The surface that this binder covered on the pre-16S rRNA-processing nuclease YqgF, from an Armatimonadota bacterium, centered on a short helical stretch rich in leucine and aromatic side chains. Around it lay a more polar helix, a proline-rich loop and a segment near the target's N terminus. The binder was a 90-residue miniprotein of three helices.

Target sequence: MIGTLALAIDPGTRKCGIAVVQNDAPPRTQYREVVTTPDLPAAISKIIARFPANVVLIGDATNAQIVESVVRPLLPSSIAIEFVAEAFTSERARARWCRENPPTNLWERLFPGLRTPAEPVDDYAAVILAEQYFAAQS

Starting binder: SKFERFLERTAEENIAILARAEREFFRYYENGDEEGKARLRRRLKRIFVRRSRHVLRRAGLDNVDFDVEAFVDEMIDQYYAYWERAYDNQ

Backbone model:
């Protein structure tokens, strides 16, 4: 549906990725953040107040149900939580990180795709989850 | 340019190689398979030394004083640390 706003969560035991993505053509990222897992409830509360999400998406990982149990009470009962497959999201997230964080010197330009992000790219993984969800809806 | 397209294709290939290596690393790491991790490291070093030297040749830099082996060793160390953190976050 045009204008659907998804709040996507890439669950992790120590850190979670969060993204808000609108189903425009093409999908448009409005927000992304990496938080520690203990901070996830506070982060979700702030994000929901700022972005009126239509659906919440949780990556289908080992601790996805734990993340759901933490997030469900923070949401209006009218907002559905859906699980999205995470197959190959790590590769796609790193590729997205590389495109959005271009090299800054000659050596990085000569050895493309070898730079290691300082942190896991969980926020980009959350963006990919939402984009895959929207692609499956069409 | 042709060289820019070469670099873009090279980046895509490197990302794919490292994604497959990540999955393999996760298997060894979760099973405590230190020999597997060592074999993977040696394979990645061979691959990326060859690929990095190829890039330097294509750039006309194959005779510059650049320690490709040290560069690749450092890159793999960074990926191993990154993959451990990523696995432990799962």
């Amino acid at each position: 549906m045009i204008g659907t706003l998804a709040l996507a969560i890439d669950p992790g035991t120590r850190k979670c990725g969060i993204a808000v993505v609108q189903n425009d053509a093409p999908p448009r990222t409005q927000y992304r953040e990496v938080v520690t897992t203990p901070d996830l409830p506070a982060a979700i509360s702030k994000i929901i107040a700022r972005f009126p999400a239509n659906v919440v998406l949780i990556g289908d990982a080992t601790n996805a149900q734990i993340v759901e149990s933490v997030v469900r009470p923070l949401l209006p009962s009218s907002i559905a939580i859906e699980f999205v497959a995470e197959a190959f999201t790590s590769e796609r997230a790193r590729a997205r990180w590389c495109r959005e964080n271009p090299p800054t010197n000659l050596w990085e330009r000569l050895f493309p795709g070898l730079r290691t992000p300082a942190e896991p790219v969980d926020d980009y993984a959350a963006v990919i989850l939402a984009e895959q969800y929207f692609a499956a809806q069409s | 340019s042709k060289f820019e397209r070469f670099l873009e294709r090279t980046a895509e290939e490197n990302i794919a190689i490292l994604a497959r290596a990540e999955r393999e690393f996760f298997r060894y790491y979760e099973n405590g398979d230190e020999e597997g991790k060592a074999r993977l490291r040696r394979r990645l070093k061979r691959i990326f030394v060859r690929r990095s030297r190829h890039v330097l040749r294509r750039a006309g830099l194959d005779n510059v004083d650049f320690d490709v082996e040290a560069f690749v060793d450092e890159m793999i160390d960074q990926y191993y640390a990154y993959w451990e953190r990523a696995y432990d976050n799962q």

All structures and binding effects described here were computed, and none was tested by experiment.

In the starting model, all three binder helices gathered around the hydrophobic stretch from target W107 to L114. Helix 1 also reached target S90 and E91, while helix 3 followed target T116 to P120 and ended against target G12 to K15. Each mutant was made from the best design so far, called the baseline, and compared with it. Residues belong to the binder unless marked as the target's.

With N14->E/Y79->H, binding was predicted to be better. In helix 1, E14 gave up the asparagine's hydrogen bond to the backbone of target P112 but stayed against target L114. In helix 3, H79 exchanged the tyrosine's bonds to the backbone of target L114 and R115 for one to target R94. An uncharged histidine can accept a hydrogen bond from arginine, which may have helped, though neither mutation was tested alone. Both entered the baseline.

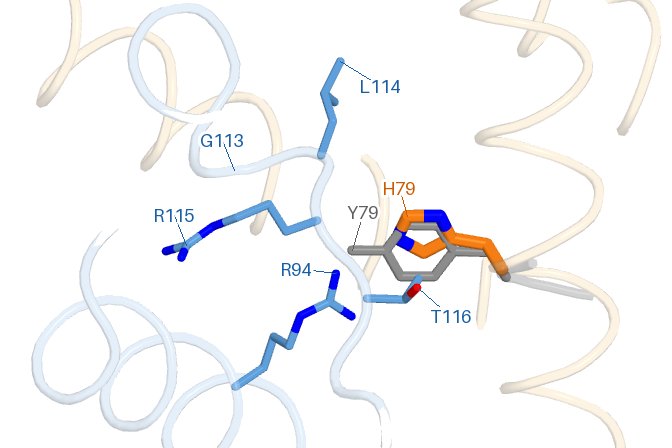
Y79->H with target R94 and G113 to T116, showing the old side chain in gray, the new in orange and target residues in blue. Only one of the repeated predictions is pictured each time, with dashes for its possible hydrogen bonds; the discussion ignores those that don't recur across predictions.

The K37->I/A86->V mutant was expected to keep the baseline's affinity. Position 37, in helix 2, had no lasting contact with the target in either form. V86, in helix 3, reached target P120, while I15 lost target A95, so small gains and losses may have canceled. The baseline stayed as it was.

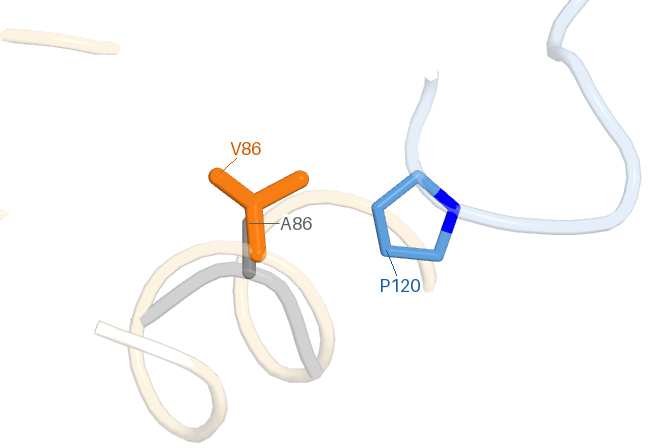
A86->V beside target P120.

R5->E/E14->H was modeled as neutral for binding and was not kept. Position 5, in helix 1, stayed clear of the target, and H14 lay against target L114 as the glutamate had. A negative charge at position 14 therefore seemed dispensable.

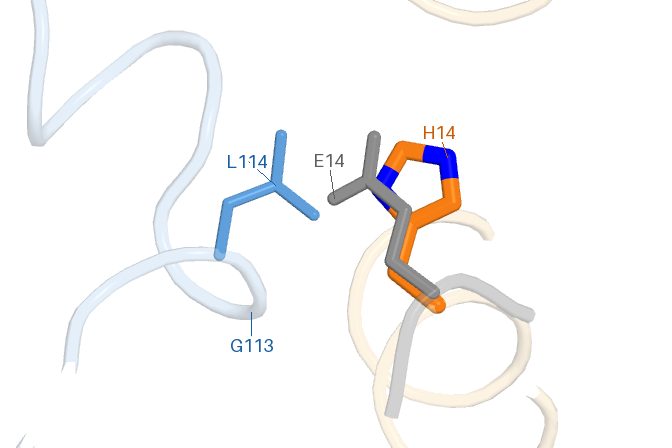
E14->H with target G113 and L114.

With E14->A/V55->A, predicted binding was poorer. A14 touched target P112 in place of L114. In helix 2, V55 had spanned target L110 and F111, whereas alanine reached only the former, and F3 and L7 also slid off target L110. Shortening both side chains probably thinned the cover over the hydrophobic stretch.

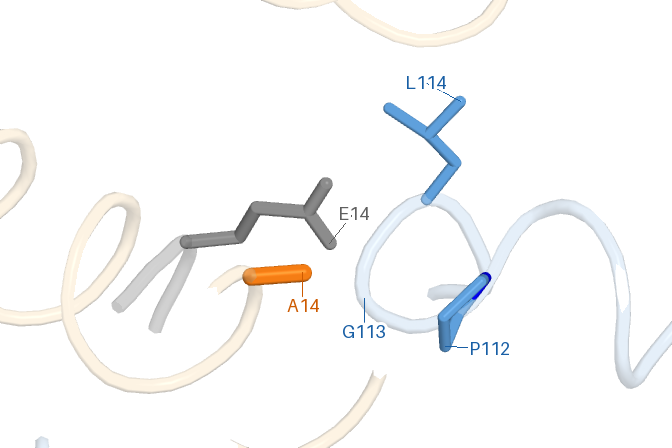
E14->A with target P112, G113 and L114.

The V55->F/Q78->N mutant was expected to lose a great deal of affinity. F55 still met target L110 and F111, but F3 lost target L110 as L61 gained it. In helix 3, N78 settled against target T116, which the glutamine had only grazed. A phenyl ring may be too bulky for the space that valine filled, although the contacts alone hardly explained so large a loss.

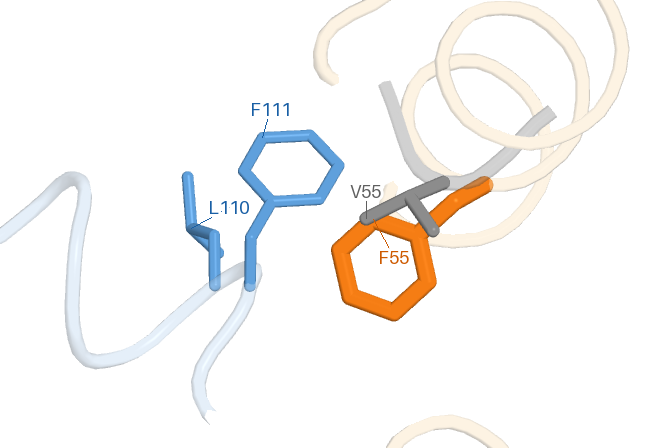
V55->F against target L110 and F111.

L56->R/Y82->R was computed to be unfavorable for binding. In helix 2, R56 left target F111 for L110, from which F3 and L7 withdrew. In helix 3, R82 lost the tyrosine's contact with target P117 and hydrogen-bonded to target T116, but came close to the positive charge of target R94. Either that repulsion or a charge placed among hydrophobic groups could have been costly.

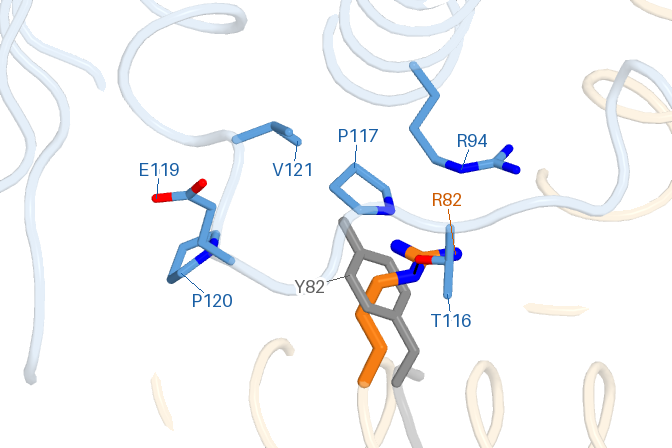
Y82->R with target R94, T116, P117 and E119 to V121.

With L7->Y/N89->H, the model pointed to poorer binding. Y7, in helix 1, kept the leucine's contact with target L110, though F3 lost its own. At the end of helix 3, N89 had hydrogen-bonded to target T13, R14 and K15, and histidine held only the last. Asparagine's compact amide both donates and accepts hydrogen bonds, so it may suit this exposed backbone better than a ring does.

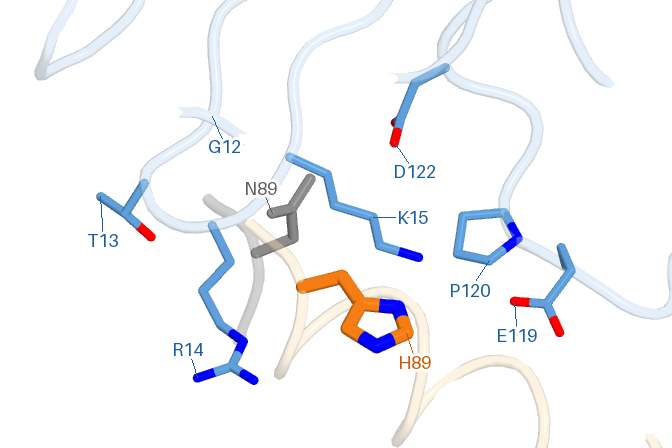
N89->H with target G12 to K15, E119, P120 and D122.

The Q78->H/Q90->T mutant was predicted to retain about the same affinity and was set aside. H78 only brushed target T116, as before. The terminal residue lost its backbone hydrogen bond to target T13, suggesting that this bond mattered little, or that a new contact between L18 and target L114 made up for it.

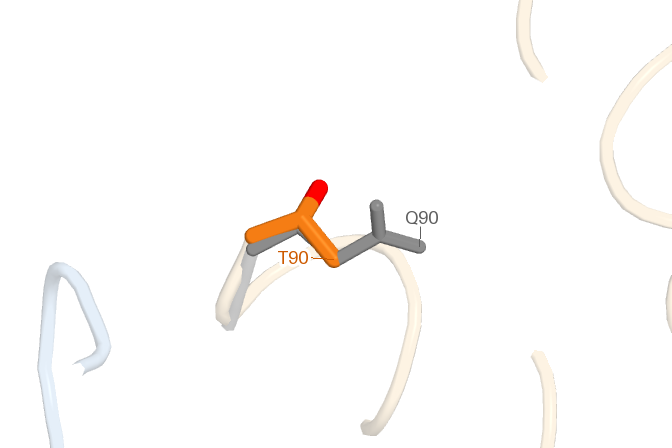
Q90->T, with no target residue near enough to be drawn.

E14->D/S52->N was neutral for modeled binding, leaving the baseline unchanged. The shorter D14 lay against target G113 and L114, and N52, in helix 2, met target F111 as the serine had. Both positions appeared to tolerate a modest exchange of polar side chains.

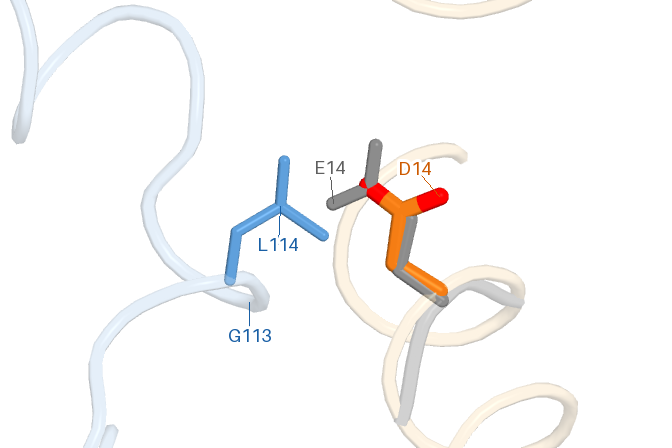
E14->D with target G113 and L114.

With F48->K/F66->L, binding was expected to weaken. F48, in helix 2, had rested on target L114, whereas lysine found no stable partner. F66, in the loop before helix 3, had leaned on target W107, which leucine scarcely reached. A new salt bridge between R23 and target E91 apparently could not repay the loss of these aromatic contacts and of the hydrogen bond from E22 to target S90.

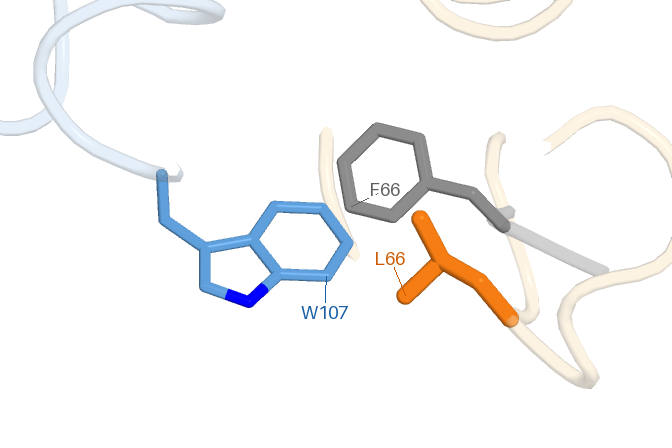
F66->L beside target W107.

The E14->Y/Q90->N mutant was predicted to lose affinity sharply. Y14 lay against target G113 and L114, and N90 preserved the backbone bond to target T13. Elsewhere, Y82 lost target P117 and D88 lost its bond to target T13. The large tyrosine may have shifted how the binder sat, but the local contacts offered no clear explanation.

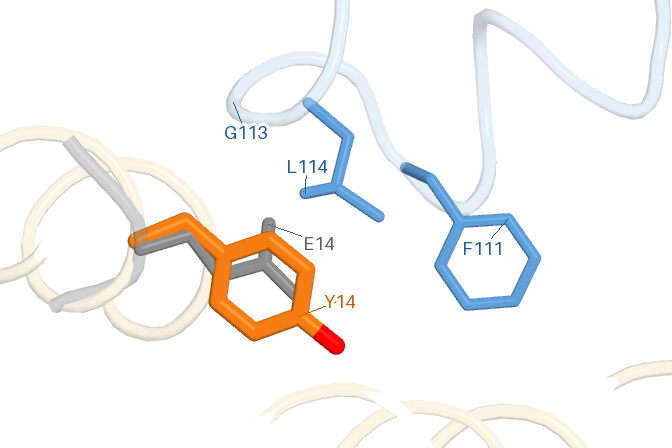
E14->Y with target F111, G113 and L114.

A19->M/L56->I was unfavorable for predicted binding. I56 kept the contact with target F111. In helix 1, M19 extended beyond target E91 to S90, and E22 lost its hydrogen bond to that serine. Methionine may have crowded out a polar interaction, though isoleucine's different branching could also have contributed.

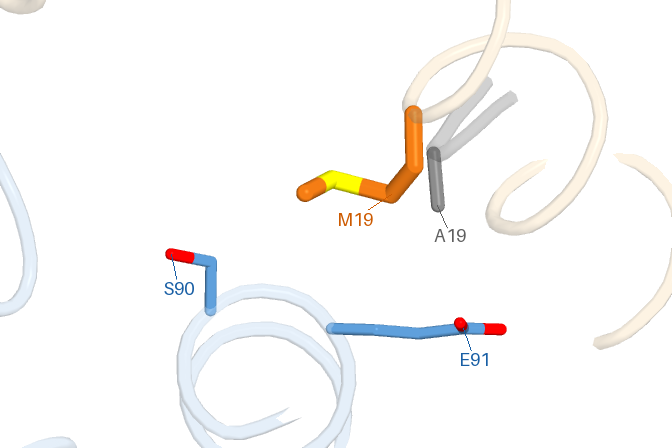
A19->M with target S90 and E91.

With F66->E/N89->T, computed binding was poorer. E66 no longer held target W107, and T89 reduced the asparagine's hydrogen-bond network to a glancing contact with target R14. Both positions had now been changed in more than one weaker mutant, which suggested, without isolating either, that the ring and the amide were useful.

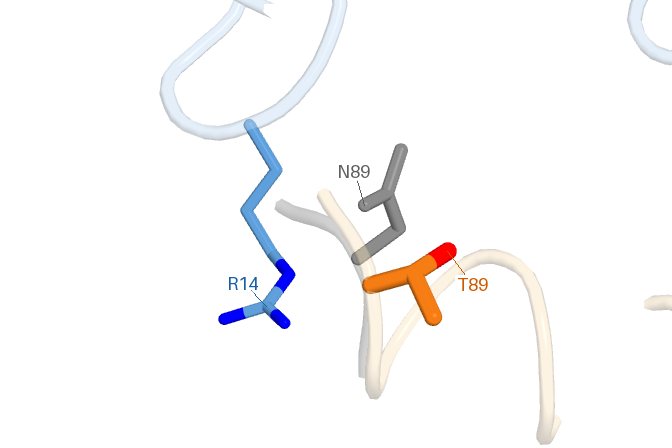
N89->T near target R14, with the old binder laid onto the new pose.

The E14->L/N89->A mutant was expected to have far lower affinity. Its position on the target could not be modeled reliably, so no new contacts could be read. E14 had touched target L114, and N89 had engaged target G12 to K15. Removing the amide was a plausible cause, but leucine's share remained unknown.

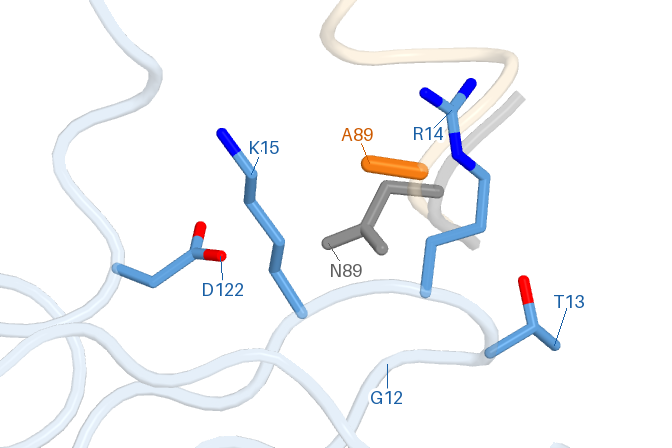
N89->A with target G12 to K15 and D122.

Q78->N/A81->P was predicted to be strongly favorable for binding. Neither helix 3 residue did much directly, since N78 only skimmed target T116 and P81, like the alanine, made no lasting contact. Further along, however, Y82 gained target E119 and P120, and R85 bonded to the backbone of target A118. Meanwhile H79 left target L114, and D88 and N89 each lost a bond to target T13.

Proline lacks a backbone amide hydrogen and often bends a helix, so it may have redirected this one along the target's loop. That remained an inference, because P81 was never tried without N78. Both mutations joined the baseline.

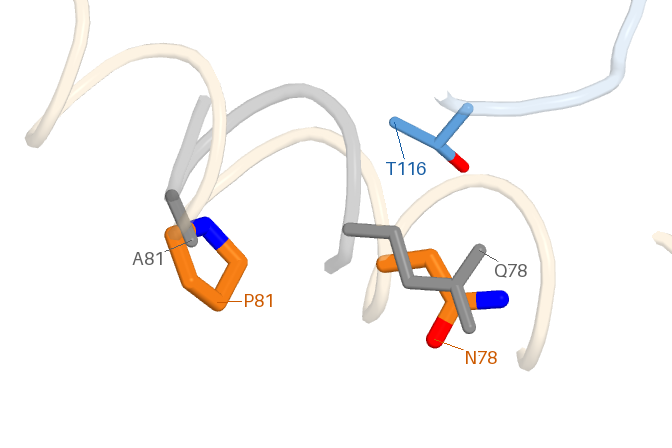
Q78->N/A81->P with target T116.

With S52->A/V64->E, modeled binding was comparable to the new baseline, and neither mutation was kept. A52 still touched target F111, so the serine hydroxyl seemed unnecessary. Loop position 64 had no steady partner on the target before or after.

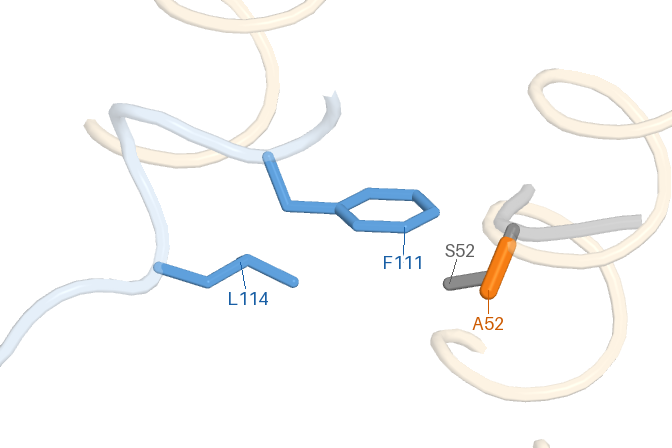
S52->A with target F111 and L114.

The V55->F/Y82->L mutant was expected to lose much of its affinity. F55 kept target L110 and F111, but F3 and L7 both came off target L110. L82 held target T116, E119 and P120 while losing P117, whose ring can stack against an aromatic side chain. Both mutants carrying F55 had thus fared much worse and displaced F3, which supported crowding as a cause, although L82 may have added to the loss.

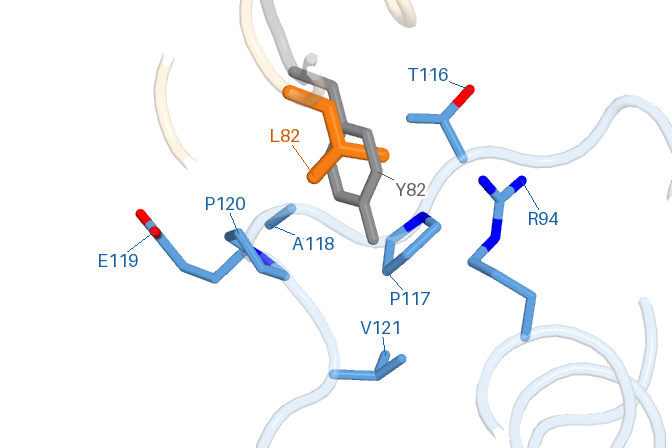
Y82->L with target R94 and T116 to V121.

The best design overall carried N14->E/Q78->N/Y79->H/A81->P. It was predicted to bind far better than the start, with a confidently modeled interface.

Final binder: SKFERFLERTAEEEIAILARAEREFFRYYENGDEEGKARLRRRLKRIFVRRSRHVLRRAGLDNVDFDVEAFVDEMIDNHYPYWERAYDNQ

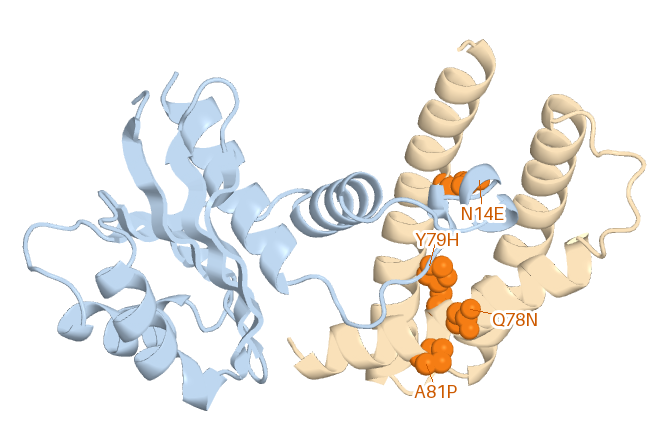
The final complex, with the target in pale blue, the binder in pale orange and the side chains that differ from the start as orange spheres.

Taken together, the predictions favored a closely fitted hydrophobic cover over target W107, L110, F111 and L114, supplied by F3, L7, F48, V55, L56, F66, F71 and M75. They preferred aromatic rings at 48 and 66, valine at 55 and leucine at 56. Around that core, they favored a medium-sized polar residue at 14, a small one at 19 beside the bond from E22 to target S90, and histidine at 79 facing target R94. Helix 3 did best with N78 and P81 together, tyrosine at 82 along the proline-rich loop, and asparagine at 89 against the backbone of target T13 and R14.

The changes to avoid, inferred throughout from paired mutations, were charges at 48, 56, 66 or 82, leucine at 82, a much larger or smaller side chain at 55, alanine or a bulky hydrophobic residue at 14, and loss of the amide at 89.